Scientist: The arabinose-binding domain of an actinomycete alpha-L-arabinofuranosidase B offers a site where aromatic and aliphatic side chains lie among charged and polar ones. How does a binder cover the greasy parts while satisfying their neighbors?

The target is: MTRRPADGTPNFGIPVADGVTPYRLRSHNVADRYIRHWEFRGRIDANVTAPADSQFRIVTGLAGTGTVSLESTSNPGYYLRHKNYEIWVERNDGSTLYRNDASFFRPAGLADSTGVSFESFNFAGRYLRHDEQLLYVQVPSTATDRADATFHLE

The starting 66-residue minibinder is: MGYFESFNSRNDSPAVRELKRFLDEEFEALFEFLQAAGVGRKASSAILERFIAEAKEAIRELRRAQ

Structure prediction before any mutation:
């Protein structure tokens, strides 16, 4: 994972995991909304007035194996993780289970190869996606599902 | 913190709470074991999700019996 778009060029399916740069993750099909947390729940919203709530550092995945994890900028040490198929921002407790839940492969976006999608490490075939405003991990089966699971780094 | 942490714990007995904690550890160990044994990630995930669903149903039955 050595390539990073230096000038805002779209990611060509190569993950960026420098661990320092905060990114916003814009929804592909609801283009004014960004992944953010609110009361620790992962969701997409427009007009996020506390910018750090929609900013995540992309780090080497806590499970390793070519994955990434998404660390909250507003809560250092907290990561997006799936829990009962929902996405939450929770503190890393050091357990293998948490590390696996917080780890995702980051292929090219399922609806747009200039974007990214996030496939769960331990729940293979399930992708981070919005359903209306809330974030889940789910198996995509339709074009809408694939669009819901596609995001653009900003 | 686990597969069972958010699975309706407000009314659980101490025994059920300890069982949920134990199962979280055992099921993650199962996933790691399957990966180490060369079972593909997709198959390992399917096995894990199936066992989680069965364990949740068993916990529901235990709650009803208490």
């Amino acid at each position: 994972m050595t390539r990073r778009p230096a000038d805002g060029t779209p990611n060509f399916g190569i993950p960026v995991a420098d661990g320092v740069t905060p990114y916003r993750l814009r929804s592909h099909n609801v283009a004014d909304r960004y992944i953010r947390h609110w009361e620790f729940r992962g969701r997409i919203d427009a007009n996020v007035t506390a910018p750090a709530d929609s900013q995540f550092r992309i780090v080497t995945g806590l499970a390793g194996t070519g994955t990434v994890s998404l660390e909250s900028t507003s809560n250092p040490g907290y990561y997006l993780r799936h829990k009962n198929y929902e996405i939450w921002v929770e503190r890393n407790d050091g357990s293998t289970l948490y590390r696996n839940d917080a780890s995702f492969f980051r292929p090219a976006g399922l609806a747009d190869s200039t974007g990214v999608s996030f496939e769960s490490f331990n729940f293979a075939g399930r992708y981070l996606r919005h359903d209306e405003q809330l974030l889940y991990v789910q198996v995509p089966s339709t074009a809408t599902d694939r669009a819901d699971a596609t995001f653009h780094l900003e | 913190m686990g597969y069972f942490e958010s699975f309706n714990s407000r009314n659980d007995s101490p025994a059920v709470r300890e069982l949920k904690r134990f199962l979280d550890e055992e099921f993650e160990a199962l996933f790691e074991f399957l990966q180490a044994a060369g079972v593909g990630r997709k198959a390992s995930s399917a096995i894990l999700e199936r066992f989680i669903a069965e364990a949740k149903e068993a916990i529901r039955e235990l709650r009803r019996a208490q």

Colleague: Its first helix lies against the target's Thr96 and Leu97, and its second against the loop bearing Phe123. All structures here are predicted, and every verdict on binding is computed from them, not measured. Each design is compared with the parent sequence, meaning the best so far.

Scientist: Is K56Y, in the binder's second helix, predicted to be harmful or helpful?

Colleague: Harmful, apparently. Lys56 hydrogen-bonds to the target's Asn84, whereas the tyrosine design cannot be placed reliably. A rigid ring may fit this polar edge poorly.

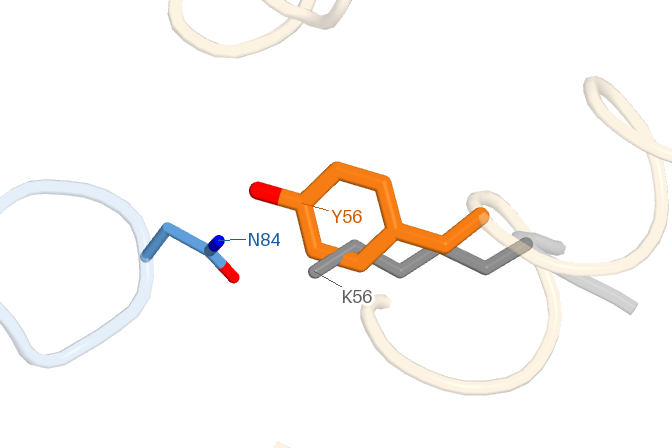
K56Y beside the target's Asn84, with the old side chain gray, the new one orange and target residues blue. In every panel, a dashed line is a polar contact in that particular model; the text counts only contacts that most of the models share.

Scientist: Which direction does predicted affinity move with S6L+E49W?

Colleague: Sharply downward. Ser6, in the binder's opening loop, touches the target's Lys83. Glu49, in the second helix, hydrogen-bonds to the target's Tyr85, rests against Phe123 and forms a salt bridge with Arg126. The new design has no dependable pose. Tryptophan cannot replace that charge pairing, though either swap could be responsible.

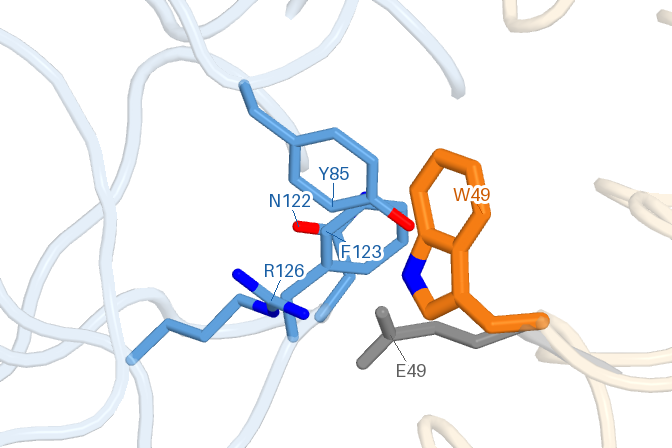
E49W laid onto the parent's pose, near the target's Tyr85, Asn122, Phe123 and Arg126.

Scientist: Describe the predicted binding consequence of S6W+E49R or two.

Colleague: Steep decline. The same contacts are at stake, and again no clear binding arrangement emerges. Arginine would put a positive charge beside the target's Arg126, but the bulky tryptophan may also interfere.

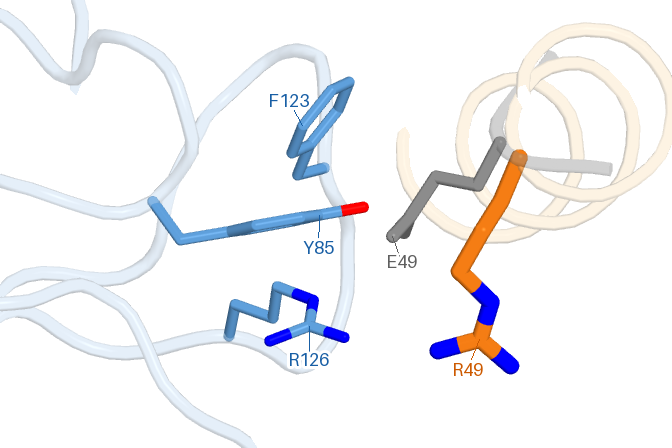
E49R laid onto the parent's pose, near the target's Tyr85, Phe123 and Arg126.

Scientist: Does D24S+E49R look harmful or helpful in the predictions?

Colleague: Very harmful, with the pose uncertain. Asp24, in the first helix, only grazes the target's Leu97. Replacing Glu49 is the common thread in these paired swaps, which suggests its carboxylate matters, although it is never changed alone.

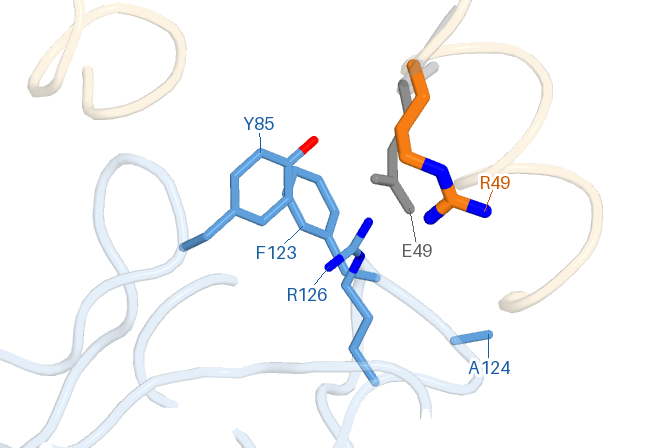
E49R laid onto the parent's pose, with the target's Tyr85, Phe123, Ala124 and Arg126.

Scientist: Where does modelled affinity go with E5R, in the opening loop?

Colleague: Downward. Glu5 has no lasting contact with the target, yet the arginine design has no trustworthy placement. The contacts don't explain this.

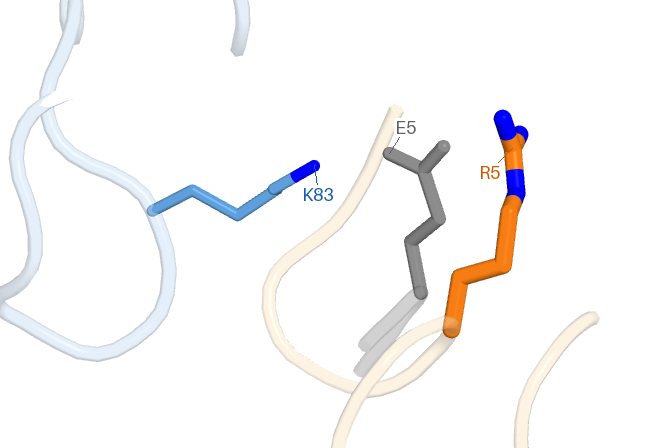
E5R near the target's Lys83.

Scientist: What is expected of E32S+Q66E?

Colleague: Improvement, so both swaps enter the parent sequence. Glu32, in the first helix, leans on the target's Thr96 and hydrogen-bonds to Asn100. Serine keeps only the hydrogen bond, so a short polar group seems sufficient. Position 66, at the binder's end, makes no stable contact either way. The binder's Ser6 also loses Lys83, and its Arg41 stops nestling against Phe121. Nothing here explains the gain or assigns it to one swap.

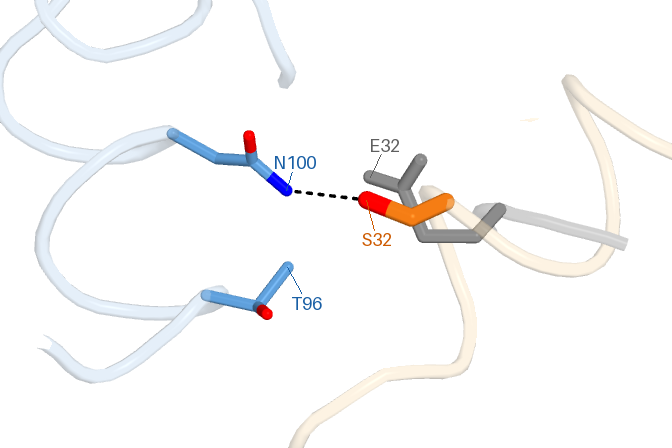
E32S beside the target's Thr96 and Asn100.

Scientist: Is S6H predicted to hurt or help?

Colleague: It appears to hurt. Ser6 now just brushes the target's Asn84. Histidine reaches Lys83, and the binder's Met1 meets Glu90, but hydrogen bonds disappear from the binder's Tyr3 to Asp101 and from its Ser32 to Asn100. The added contacts may not repay those losses.

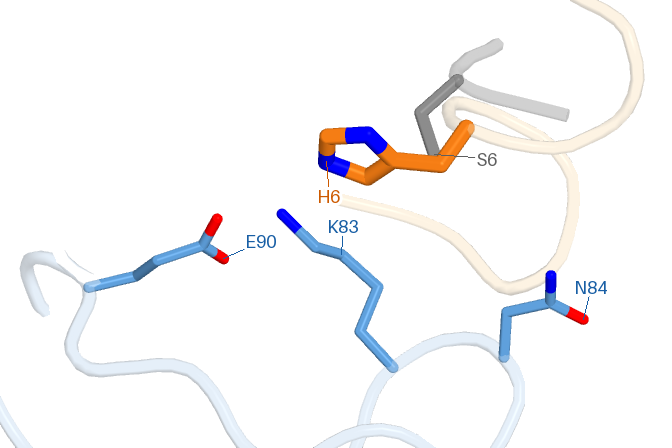
S6H among the target's Lys83, Asn84 and Glu90.

Scientist: Which way does computed affinity move with K56A?

Colleague: Upward, and the parent sequence takes the alanine. Lys56 hardly reaches the target's Asn84 by this stage, and alanine makes no consistent contact. The binder shifts: its Met1 gains a backbone hydrogen bond to Lys83 and settles against Trp88, while its Tyr3 meets Lys83 but leaves Asp101 and Phe123. Its Glu28 loses a hydrogen bond to Thr96's backbone. The benefit plausibly comes from this repositioning.

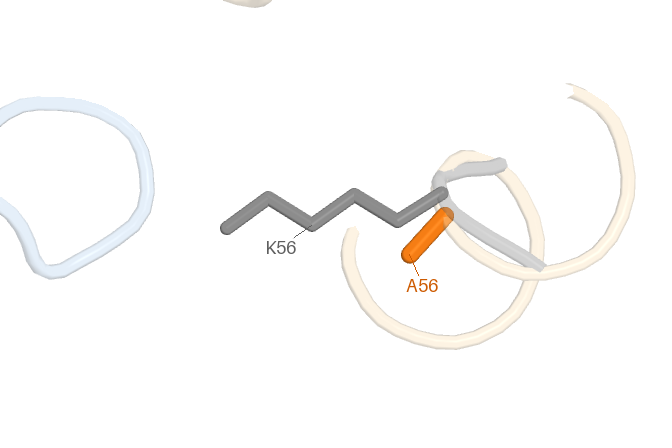
K56A, with the old binder laid onto the new pose and no target residue near enough to draw.

Scientist: Sum up the prediction for F31W+I52L, one swap in each helix.

Colleague: Severe decline. Phe31 lies against the target's Thr96 and Leu97, and Ile52 against Tyr85 and Phe123. With both replaced, the pose becomes doubtful. The side chains remain hydrophobic, so a larger ring or different branching may spoil the fit, but their effects can't be separated.

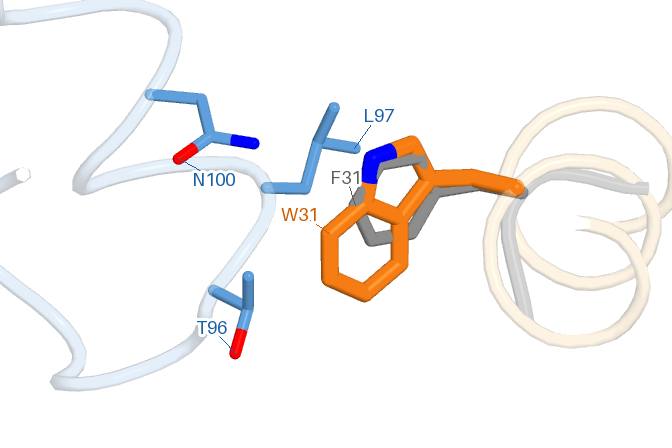
F31W laid onto the parent's pose, by the target's Thr96, Leu97 and Asn100.

Scientist: Harmful or helpful, by prediction, for F27M in the first helix?

Colleague: Very harmful, apparently. Phe27 covers the target's Leu97, and methionine fails to hold that contact. The binder's Tyr3 gains a hydrogen bond to Asn84's backbone, but its Met1 lets go of Lys83 and Trp88, and its Ser6 loses a hydrogen bond to Glu86. A broad, rigid ring probably serves Leu97 better than a flexible chain.

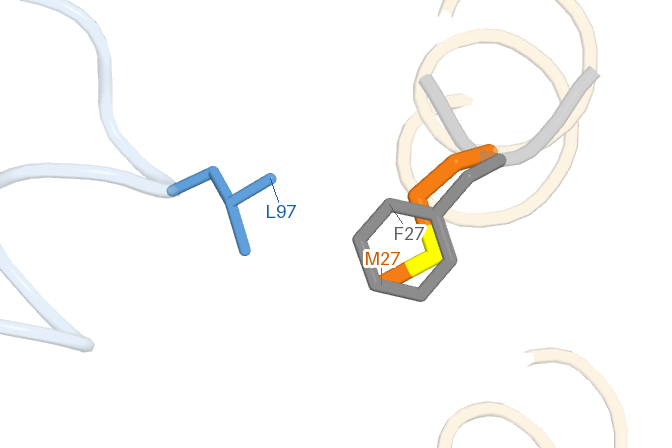
F27M beside the target's Leu97.

Scientist: What direction does predicted affinity take with G2A+I52M?

Colleague: Far downward. Gly2, in the opening loop, skims the target's Lys83, and Ile52 sits against Tyr85 and Phe123. The new design finds no convincing placement. Methionine may fit those rings less snugly, or alanine may restrict the loop.

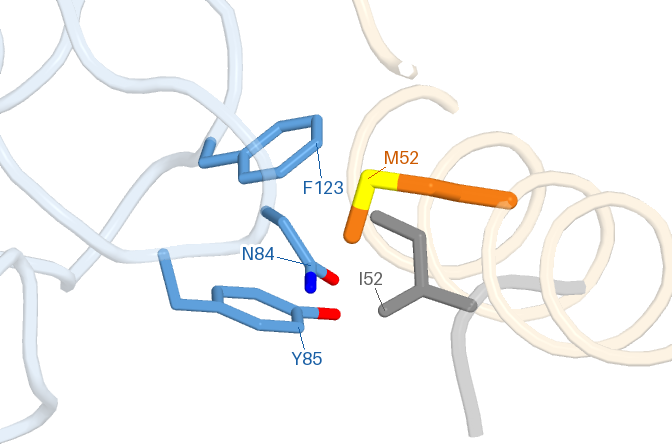
I52M near the target's Asn84, Tyr85 and Phe123.

Scientist: A verdict on the modelled effect of F31Y?

Colleague: Improvement, and it joins the parent sequence. Tyrosine keeps phenylalanine's contacts with the target's Thr96 and Leu97, and also touches and hydrogen-bonds to Asn100 and Asn122. Its hydroxyl likely suits these amides bordering the greasy patch. Elsewhere, the binder's Arg41 gains a salt bridge with Glu119 but leaves Asn122, its Glu28 meets Leu97, and its Tyr3 bonds to Asn84's backbone. Its Glu49 loses the hydrogen bond to Tyr85.

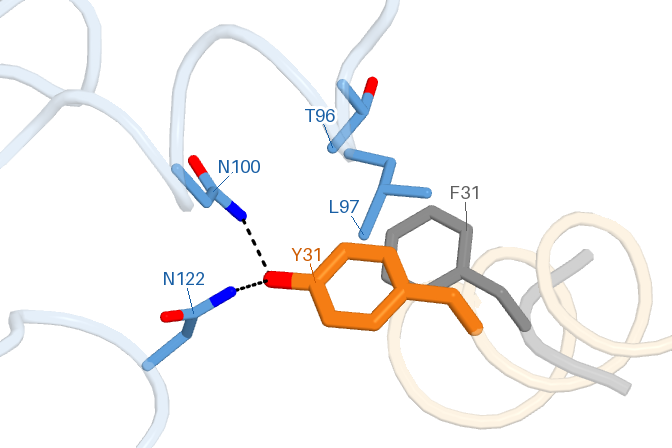
F31Y among the target's Thr96, Leu97, Asn100 and Asn122.

Scientist: Should we expect I52V to be harmful or helpful?

Colleague: Harmful, the prediction says. Isoleucine spans the target's Tyr85 and Phe123, while valine, one carbon smaller, reaches only Tyr85. The binder's Glu49 regains its hydrogen bond to Tyr85, but its Ser45 loses one to Asn122's backbone and its Met1 loses the one to Lys83. Isoleucine's reach and shape seem to matter together.

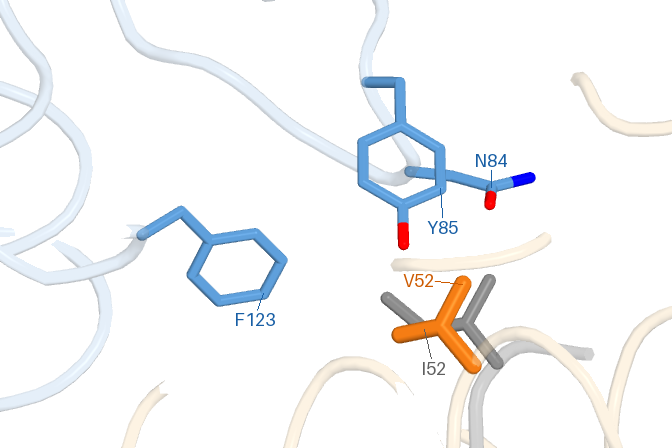
I52V near the target's Asn84, Tyr85 and Phe123.

Scientist: Which way does expected affinity move with Y3H, in the opening loop?

Colleague: Strongly downward. Tyr3 touches the target's Lys83, Asn84 and Leu97 and hydrogen-bonds to Asn84's backbone. Histidine keeps Lys83 and that bond, and adds a hydrogen bond to Asp101, but no longer nestles against Asn84 or Leu97. The binder's Met1 also releases Lys83 and Trp88. The larger ring's coverage seems worth more than the added bond.

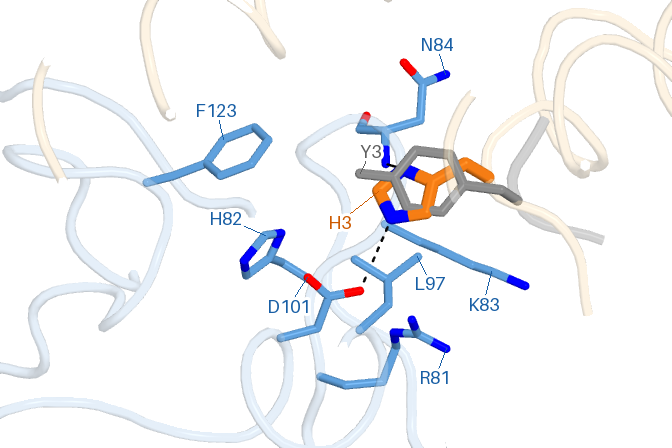
Y3H with surrounding target residues, including Lys83, Asn84, Leu97 and Asp101.

Scientist: Briefly, the predicted consequence of F27L+E28I?

Colleague: Marked decline. Both first-helix residues rest on the target's Leu97 in the parent. Leucine loses that contact and isoleucine retains only a trace. The binder's Glu49 recovers its bond to Tyr85, but its Met1 and Ser6 lose their holds on Lys83, Trp88 and Glu86. This fits a preference for a ring at 27, though the swap at 28 may contribute.

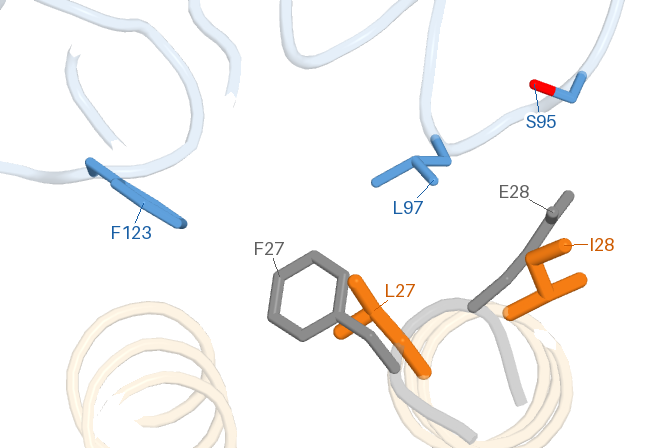
F27L+E28I near the target's Ser95, Leu97 and Phe123.

Scientist: Is Y31A+A56K predicted to be harmful or helpful?

Colleague: Helpful, apparently, and both swaps are kept. Ala31 retains only the target's Leu97, giving up tyrosine's contacts with Thr96, Asn100 and Asn122. Lys56 touches and hydrogen-bonds to Asn84, which alanine did not. The binder's Gln35 now hydrogen-bonds to Asn100, its Glu28 meets Ser95, and its Glu49 bonds to Tyr85, while Met1 and Ser6 lose their holds. Perhaps the smaller residue lets the helices settle differently, but neither swap can be credited alone. Since removing Lys56 is favorable in an earlier parent, its value seems to depend on context.

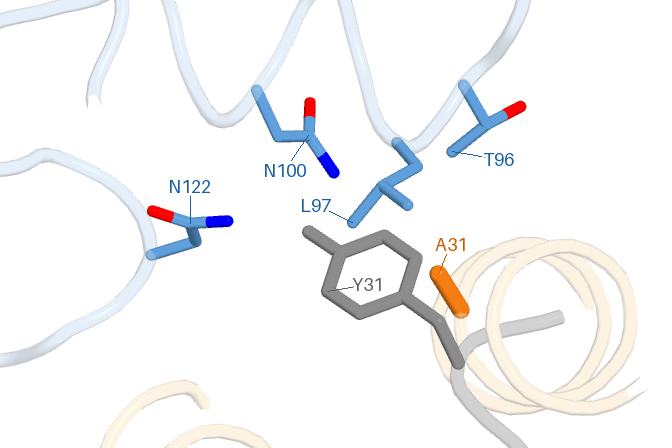
Y31A beside the target's Thr96, Leu97, Asn100 and Asn122.

Scientist: Which design comes out best overall?

Colleague: That one, with a confidently modelled interface and predicted binding far better than the start. Its net swaps are F31A+E32S+Q66E.

Its sequence is: MGYFESFNSRNDSPAVRELKRFLDEEFEALASFLQAAGVGRKASSAILERFIAEAKEAIRELRRAE

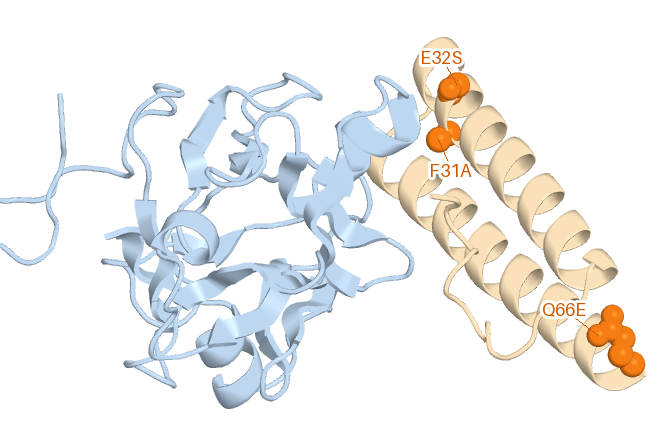
The final complex, with the target pale blue, the binder pale orange and side chains that differ from the start as orange spheres.

Scientist: So what does this target want from a binder?

Colleague: The predictions favor hydrophobic cover with well-matched polar partners around it. The target's Leu97 is best served by the binder's aromatic Tyr3 and Phe27. Its Phe123 takes Leu48 and Ile52, with the isoleucine also reaching Tyr85. An acid at binder position 49 pairs with Arg126 and Tyr85. Arg41 pairs with Glu119 and, like Ser45, hydrogen-bonds to the target's loop backbone, although neither is ever swapped.

Binder positions 31 and 56 depend on their surroundings. Tyrosine at 31 can engage the target's Asn100 directly, while alanine works alongside Lys56, with Gln35 serving Asn100. Serine suffices at 32.

The predictions disfavor histidine at 3 or 6, arginine at 5, methionine at 27, valine at 52 and tyrosine at 56. On the weaker evidence of paired swaps, they also argue against replacing Glu49, putting leucine at 27 or reshaping Ile52, even when the new side chain is just as greasy.